# Design review: a three-helix minibinder against UPF0260 protein HOJ17_05975

The target is UPF0260 protein HOJ17_05975 from Gammaproteobacteria, and the sequence shown may be only one domain of it. The binder is a 65-residue minibinder with three helices. Every structure and every outcome below comes from computer prediction; nothing has been tested in an assay.

Target sequence: MKESTQTGFWKTTAPNEMTSEQWESLCDGCGRCCLQKLIDDDTPLMYHTSVACRYLDLKSCKCSVYETRQDKVSDCTLVTPDTVAEFNWLPETCGYRRVSAGKDLPDWHPLVTGDPKSTVKAGMTVRKWAVSEAKVPESRWGEHIIEIQHLGE

Starting binder sequence: GRRLSDFLRGMSEEQLEKYEKQRVSILVKMLRNPGSKEYEQAREYLKQRSDDPELIRRVQERLAQ

Computed backbone of the complex, before any changes:
């Protein structure tokens, strides 16, 4: 039973008790988890690039194949209440990460503002600097490695 | 994911400095969460590179900030 006078479900509802709709609404639409990554098999290091998955619509910062994304992209990041702790590379502003850590959402988050475009208006999406992998040959992805601050630091 | 090693060959000195800076930043981020799997992975990574004191020094300097 909730014991709060709080107006936001994310402040009082445990992640594993959220409905799917509630959980998915924690996503701010920033697009950072859809960036292509470079790794070495024998190391734990993961470098992010400014190259976005071909299915990330850079105008809306929404996945164009969301319901079937795991069929279309076998290594798609799937953030669930059970897996969120394993993705410590998620940006500090990520709603999944913050709420699972017991933190409030940023002031610009759509759940806080009531405006579905507030992440874009705050300049917090990849749309201004990412480029679709449809336009970048894989052989050139190394030229697109980005600094960690683009991940919401 | 794609292998980073495929892209390191032939890089200019400037490009290599950028990648080394990112390696340090990644390790620092991993090391800021003691008790995590990533923390232990970063510790093990650095342990295996004890012959690279400049890397270790850069990581330590960043952690002090």
């Amino acid at each position: 039973m909730k014991e709060s006078t709080q107006t936001g479900f994310w402040k009082t509802t445990a992640p594993n008790e959220m409905t799917s709709e509630q959980w998915e609404s924690l996503c701010d639409g920033c697009g950072r988890c859809c960036l292509q990554k470079l790794i070495d098999d024998d190391t734990p290091l993961m470098y992010h690039t400014s190259v976005a998955c071909r299915y990330l619509d850079l105008k809306s910062c929404k996945c164009s194949v969301y319901e079937t994304r795991q069929d279309k992209v076998s290594d798609c990041t799937l953030v669930t209440p059970d897996t969120v702790a394993e993705f410590n590379w998620l940006p500090e502003t990520c709603g999944y990460r913050r709420v699972s850590a017991g933190k409030d959402l940023p002031d610009w988050h759509p759940l806080v503002t009531g405006d579905p475009k507030s992440t874009v208006k705050a300049g917090m999406t990849v749309r201004k600097w990412a480029v679709s992998e449809a336009k970048v040959p894989e052989s050139r992805w190394g030229e697109h490695i980005i600094e960690i601050q683009h991940l919401g630091e | 994911g794609r292998r980073l090693s495929d892209f390191l060959r032939g890089m200019s000195e400037e490009q290599l400095e950028k990648y080394e800076k990112q390696r340090v930043s990644i390790l620092v981020k991993m090391l800021r969460n003691p008790g995590s799997k990533e923390y232990e992975q970063a510790r093990e990574y650095l342990k295996q590179r004890s012959d690279d004191p400049e890397l270790i020094r850069r990581v330590q300097e960043r952690l002090a900030q």

The site on the target combines two surfaces. One is a loop stretch from Q36 to Y47, with greasy residues (L38, I39, P44, L45, Y47) beside the acidic D40 and D41. The other runs from E138 to H150, where E138, E143 and E147 add negative charge around W141, I145 and I148. In the starting model, the binder's N-terminal loop and helix 1 lie along L38 to D40 and E138 to G142, helix 2 spans both surfaces, and helix 3 covers T43 to L45 and reaches N88.

Each candidate below carries two mutations and is compared with the best design so far, which at the outset is the starting binder.

## 1. Q22D and E38D

Binder Q22, on helix 2, packs against target Y47, I145 and E147. Binder E38, on helix 3, hydrogen-bonds to target N88. Both mutations install a shorter acidic side chain.

After Q22D and E38D, the binder is predicted to hold the target far more loosely than the best design so far, which stays in place. The model gives no dependable placement for either new residue. A likely reason is lost reach, though the two mutations cannot be separated.

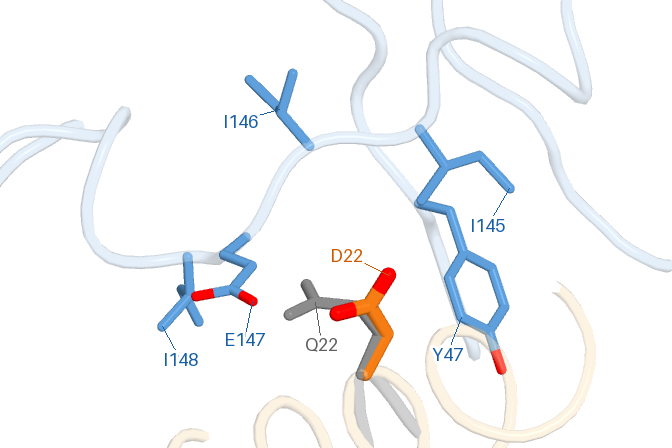
Q22D, laid onto the earlier design's pose, near target Y47, I145 and E147, with the old side chain gray, the new one orange and target residues blue. Each close-up shows one of several predicted models, with close polar atoms joined by dashes; the discussion ignores those that don't recur across predictions.

## 2. R2T and R3M

Both residues sit in the binder's N-terminal loop. R2 forms a salt bridge with target E138, packs on L38 and W141, and pairs through its backbone with K37 and I39. R3 forms a salt bridge with target D41.

What this pair does to predicted binding, relative to the best design so far, is reduce it, so the starting binder is kept. The new contacts can't be read with confidence. Both mutations remove positive charge facing target acids, which probably contributes.

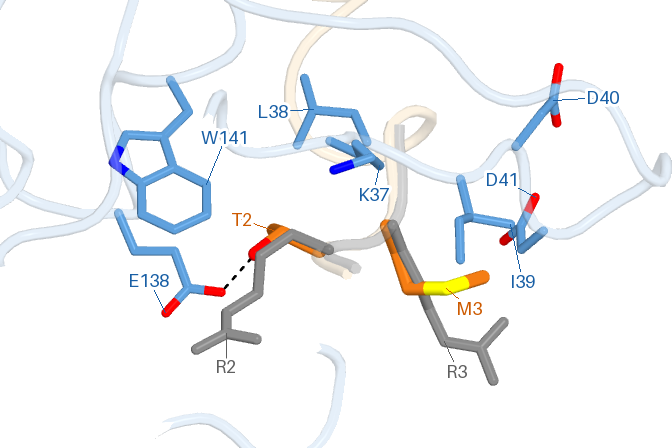
R2T and R3M beside target L38, D41, E138 and W141.

## 3. F7H and M30W

Binder F7, on helix 1, packs on target L38, E138, S139 and G142. Binder M30, on helix 2, packs on target P44. The candidate puts a smaller, more polar ring at 7 and a larger one at 30.

The predicted outcome for engagement of the target is a loss, and neither mutation is carried forward. The modelled pose is too uncertain to show what H7 or W30 touches, so the contacts don't say which change matters.

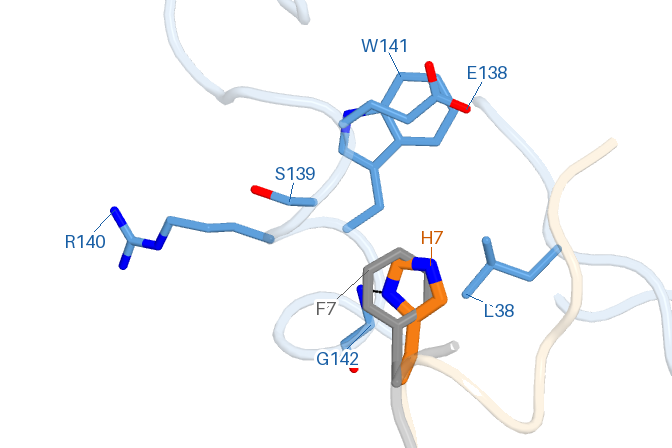
F7H beside target L38, E138, S139, W141 and G142.

## 4. K18T and Y19F

These neighbors sit on helix 2. The side chain of binder K18 hydrogen-bonds to the backbone of target I145; that of Y19 does the same with target G142 and also packs on I145.

Predicted affinity following K18T and Y19F turns out lower, and the best design so far is unchanged. No reliable contacts emerge for T18 or F19. Threonine is shorter and uncharged, and phenylalanine lacks tyrosine's hydroxyl, so weaker polar contact with the target backbone is a reasonable inference.

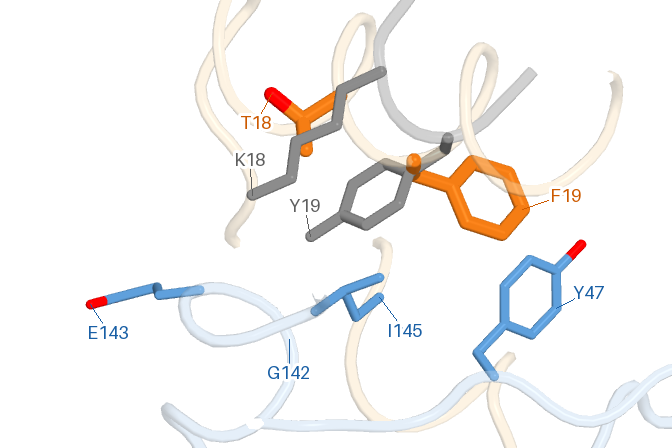
K18T and Y19F near target Y47, G142, E143 and I145.

## 5. Y19R and Q41K

Binder Y19 again gives up its hydrogen bond to the G142 backbone and its packing on I145, this time for a charged chain. Binder Q41, on helix 3, packs on target P44 and becomes lysine.

With Y19R and Q41K, the binder is expected to grip the target much more loosely than the best design so far does, and the pair is dropped. The new side chains have no trustworthy position. Arginine lacks tyrosine's aromatic ring, which may matter beside I145, but Q41K could share the blame.

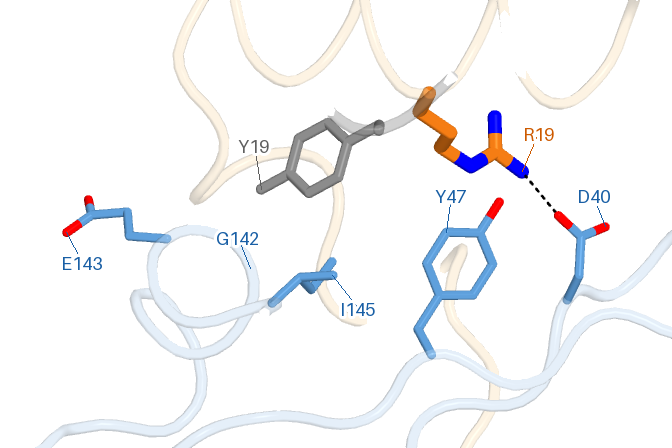
Y19R near target Y47, G142, E143 and I145.

## 6. F7E and Q41E

Position 7 of the binder, which packs on target L38, E138, S139 and G142, now receives an acid. So does position 41, which packs on P44.

The effect of F7E and Q41E on predicted binding is a large reduction, and the starting binder remains the reference. The new contacts are unresolved. A negative charge at 7 would replace a greasy ring close to target E138, a plausible source of repulsion.

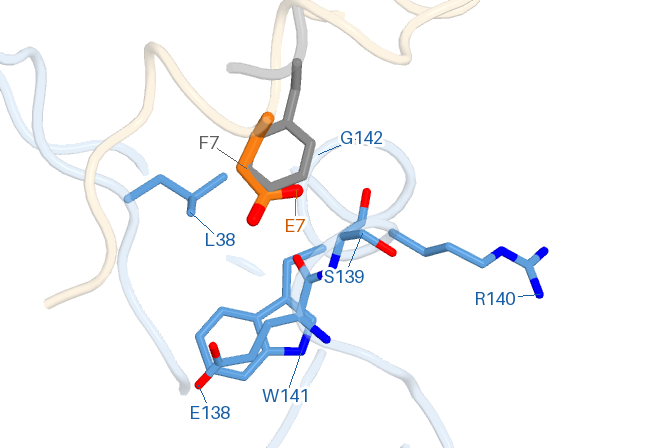
F7E beside target L38, E138, S139, W141 and G142.

## 7. L4R and Q41F

Binder L4, at the start of helix 1, packs on target L38, D40 and Y47 and pairs through its backbone with I39. It becomes arginine, while Q41, against target P44, becomes phenylalanine.

For engagement of the target, the predicted outcome is a loss, so both mutations are set aside. Neither new residue settles into a clear position. Charge probably suits the greasy L38 and Y47 poorly, even with D40 nearby.

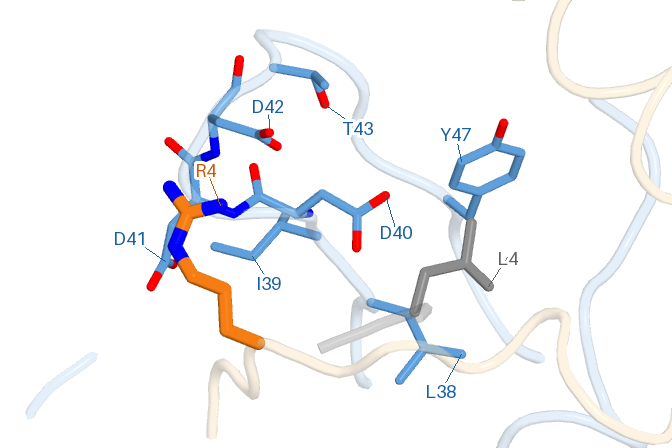
L4R, laid onto the earlier design's pose, near target L38, I39, D40 and Y47.

## 8. R23I and M30Q

Both residues are on helix 2. Binder R23 packs on target L45 and Y47, and binder M30 packs on target P44.

Computed affinity following R23I and M30Q turns out far lower, and the best design so far stands. The model is unsure where I23 and Q30 sit. Isoleucine is shorter than arginine and may cover L45 and Y47 less fully; the contribution of M30Q can't be isolated.

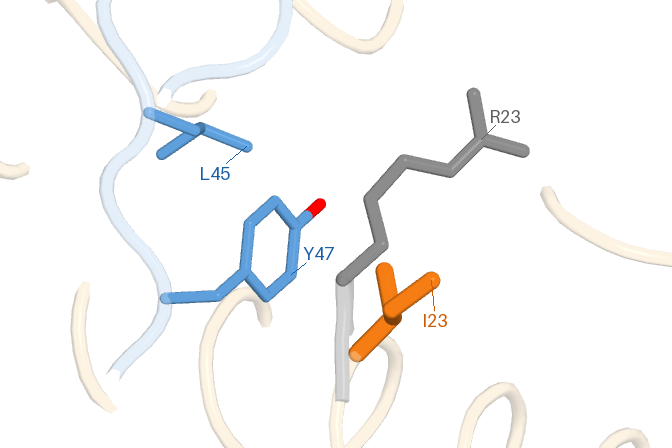
R23I near target L45 and Y47.

## 9. K18L and K21N

Binder K18 holds the backbone of target I145 through its side chain, and binder K21 forms a salt bridge with target E147. Both lysines, on helix 2, lose their charge here.

This candidate is predicted to hold on to the target more loosely than the best design so far, which is retained. Its new contacts are not clear. Removing two positive charges near acidic E147 is the likeliest cause.

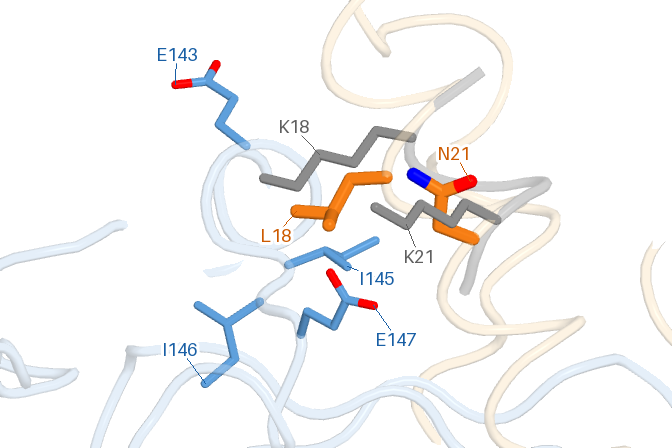
K18L and K21N near target E143, I145 and E147.

## 10. G1L and Q41K

Binder G1, at the very start of the chain, hydrogen-bonds through its backbone to target D75. Q41K returns, again replacing the glutamine that packs on target P44.

What G1L and Q41K do to binding, by prediction, is reduce it, and the starting binder is kept. The contacts don't explain why: leucine still has a backbone that could bond to D75, and the altered interface is not modelled with confidence.

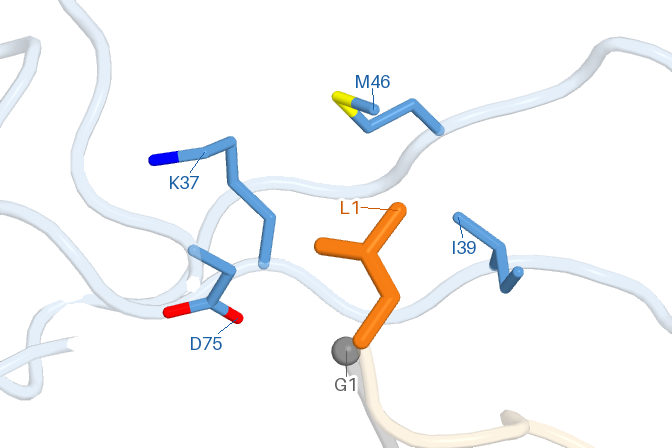
G1L near target K37, I39, M46 and D75.

## 11. Q41H and Y45F

Both residues are on helix 3. Binder Q41 packs on target P44, and binder Y45 packs on target T43, P44 and L45.

The modelled outcome for target engagement is a loss, and neither mutation is kept. Phenylalanine preserves the aromatic ring and Y45's hydroxyl has no listed bond to the target, so the known contacts offer no firm explanation. Those of the new residues remain unclear.

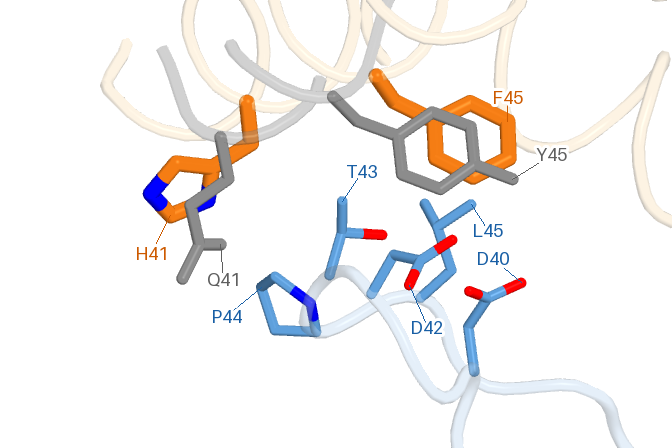
Q41H and Y45F near target T43, P44 and L45.

## 12. K18R and Q22E

Binder K18 bonds to the backbone of target I145, and binder Q22 packs on target Y47, I145 and E147. K18R keeps the positive charge; Q22E adds a negative one.

Predicted affinity following K18R and Q22E turns out higher, and this candidate becomes the best design so far. R18 keeps the bond to I145. E22 still packs on Y47 and E147, and its side chain gains a hydrogen bond to the backbone of I148. That bond may offset the like charge of E147, but the two mutations arrive together. Elsewhere, binder S5 gains a side-chain bond to D40, while R2, R3 and F7 each lose a packing contact.

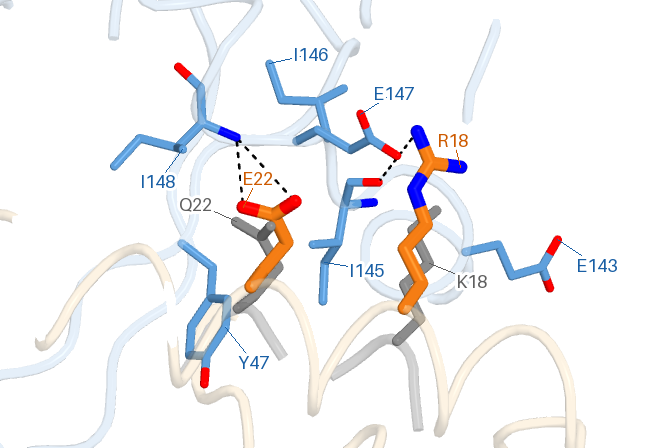
K18R and Q22E near target Y47, I145, E147 and I148.

## 13. Q15E and E40R

Binder Q15, on helix 2, packs on target E143. Binder E40, on helix 3, has no steady contact with the target.

After Q15E and E40R, the binder is expected to hold the target far more loosely than the best design so far, so the previous candidate stands. E15 still packs on E143, but now as one acid against another, a probable source of repulsion. R40 finds no steady partner. The N-terminal end also suffers: binder L4 and S5 lose their hydrogen bonds to D40.

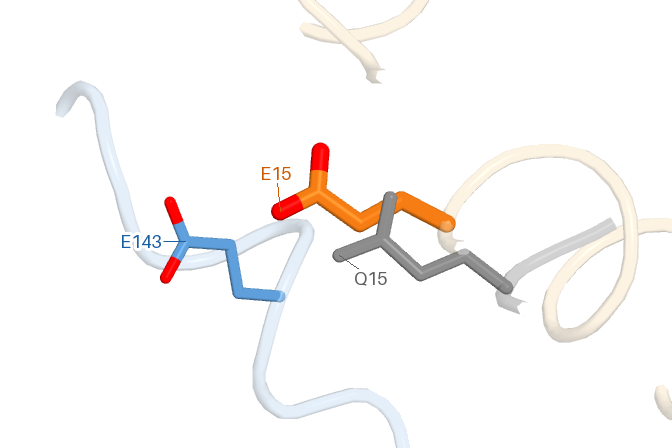
Q15E beside target E143.

## 14. F7H and Q15E

In the current best design, binder F7 packs on target L38, S139 and G142, and Q15 packs on E143. Both mutations have appeared before, with other partners.

What F7H and Q15E do to predicted binding is reduce it, and the best design so far is unchanged. H7 keeps the old packing, adds W141, and bonds through its side chain to the backbone of G142. E15 again faces E143 with like charge, and L4 and S5 again lose their bonds to D40. The clash of charges may outweigh what H7 gains.

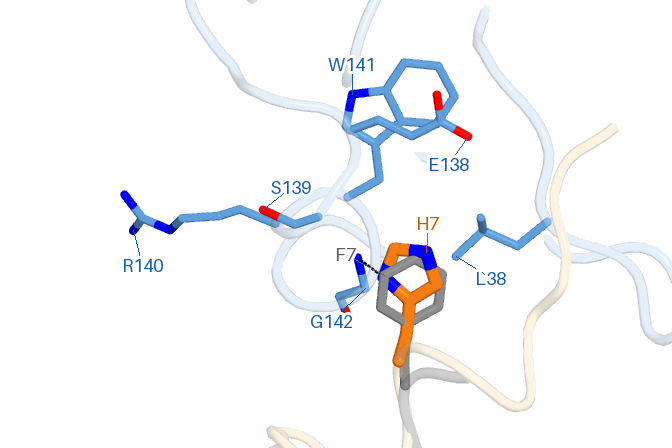
F7H beside target L38, S139, W141 and G142.

## 15. F7H and K21R

F7H is tried again, now with K21R. Binder K21 forms a salt bridge with target E147, and arginine preserves its charge.

The outcome of F7H and K21R for engagement of the target is, by prediction, a large improvement, and both mutations are carried forward. H7 makes the same contacts as in the previous candidate. R21 keeps the salt bridge and also packs on E147, as R18 now does. Binder R2 gains bonds to Q36 and E138, while L4 loses its backbone pairing with I39. Arginine's larger charged group may suit E147, but the gain belongs to the pair.

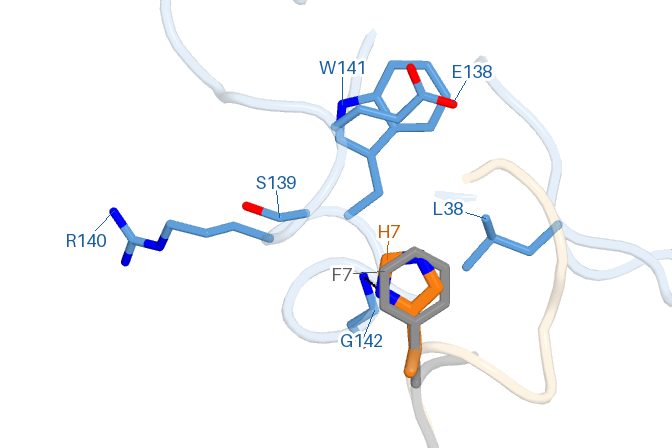
F7H beside target L38, S139, W141 and G142, in the candidate that also carries K21R.

## 16. R21K and V24I

R21K restores lysine at the position that packs on and salt-bridges target E147. Binder V24, also on helix 2, has no steady target contact.

Binding is predicted to fall sharply with R21K and V24I, and the best design so far stays. K21 now only grazes E147, and R18 loses its packing there too. I24 still finds no target contact. Weaker engagement of E147 fits the result, though V24I may contribute indirectly.

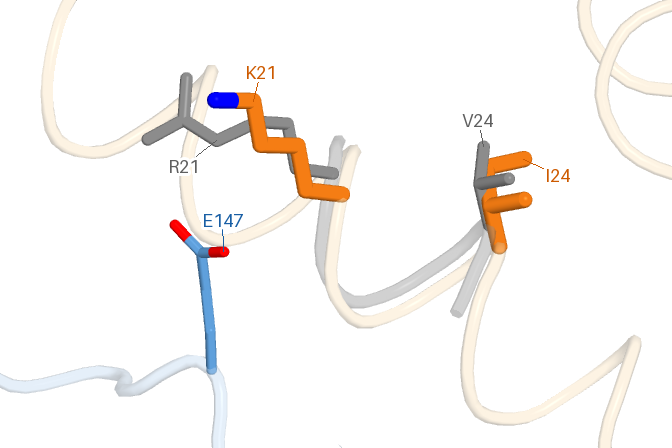
R21K and V24I near target E147.

## 17. L4V and M11S

Binder L4 packs on target L38, I39 and Y47, with a backbone bond to D40. Binder M11, in the loop after helix 1, packs on target G142. Both become smaller.

Computed affinity following L4V and M11S turns out far lower, and neither is adopted. V4 keeps its greasy neighbors and regains the backbone pairing with I39, but S11 loses steady contact with G142. Binder S5 loses its bonds to D40 and R2 its backbone bond to E138; a new salt bridge from R49 to D42 doesn't compensate. Lost side-chain bulk is a likely factor.

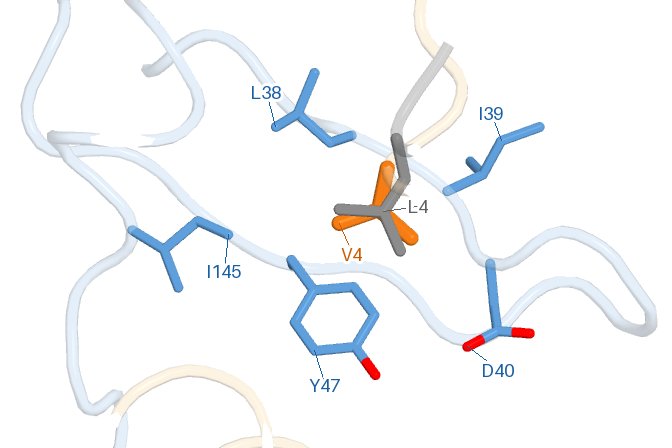
L4V near target L38, I39, D40 and Y47.

## The best design overall

The best design is the candidate with F7H and K21R, built on K18R and Q22E. It is predicted to bind far better than the starting binder, with a confidently modelled interface.

Final binder sequence: GRRLSDHLRGMSEEQLERYERERVSILVKMLRNPGSKEYEQAREYLKQRSDDPELIRRVQERLAQ

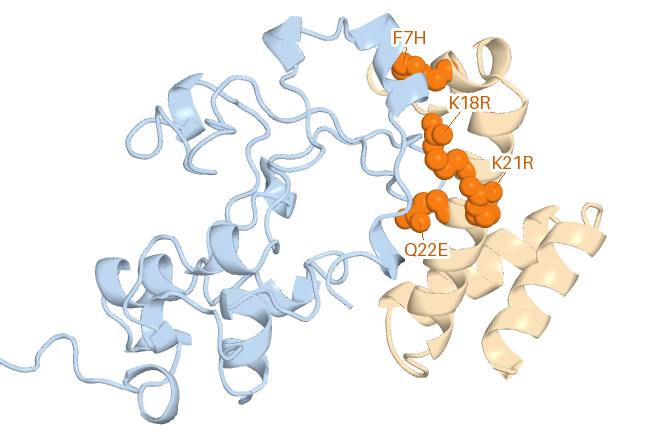
The whole final complex, target pale blue and binder pale orange, with the side chains that differ from the start as orange spheres.

## What this target wants from a binder

The predictions favor a positively charged helix 2 facing the target's acids. Arginine at 18 and 21 appears in the best design, bonding to the backbone of E143 and I145 and engaging E147. Neutral replacements at these positions appear only in losing candidates. Acid is not barred everywhere: E22 works in the model, where it bonds to the I148 backbone and Q149, whereas Q22D loses alongside E38D. At 15, next to E143, glutamate loses with both partners, so glutamine is the safer choice.

Position 4 favors leucine against L38, I39 and Y47; arginine and valine both lose, though never alone. Position 7 favors a ring. Histidine wins only with K21R and loses with M30W or Q15E, so its benefit depends on context or on its partner. Glutamate there is best avoided.

Y19, R23, M30 and Y45 are worth keeping against the greasy and aromatic parts of the site, as are R2 and R3 near its acids. Q41 is also best left alone, since lysine, glutamate, phenylalanine and histidine all lose there. Because every candidate pairs two mutations, these are leanings to test one change at a time.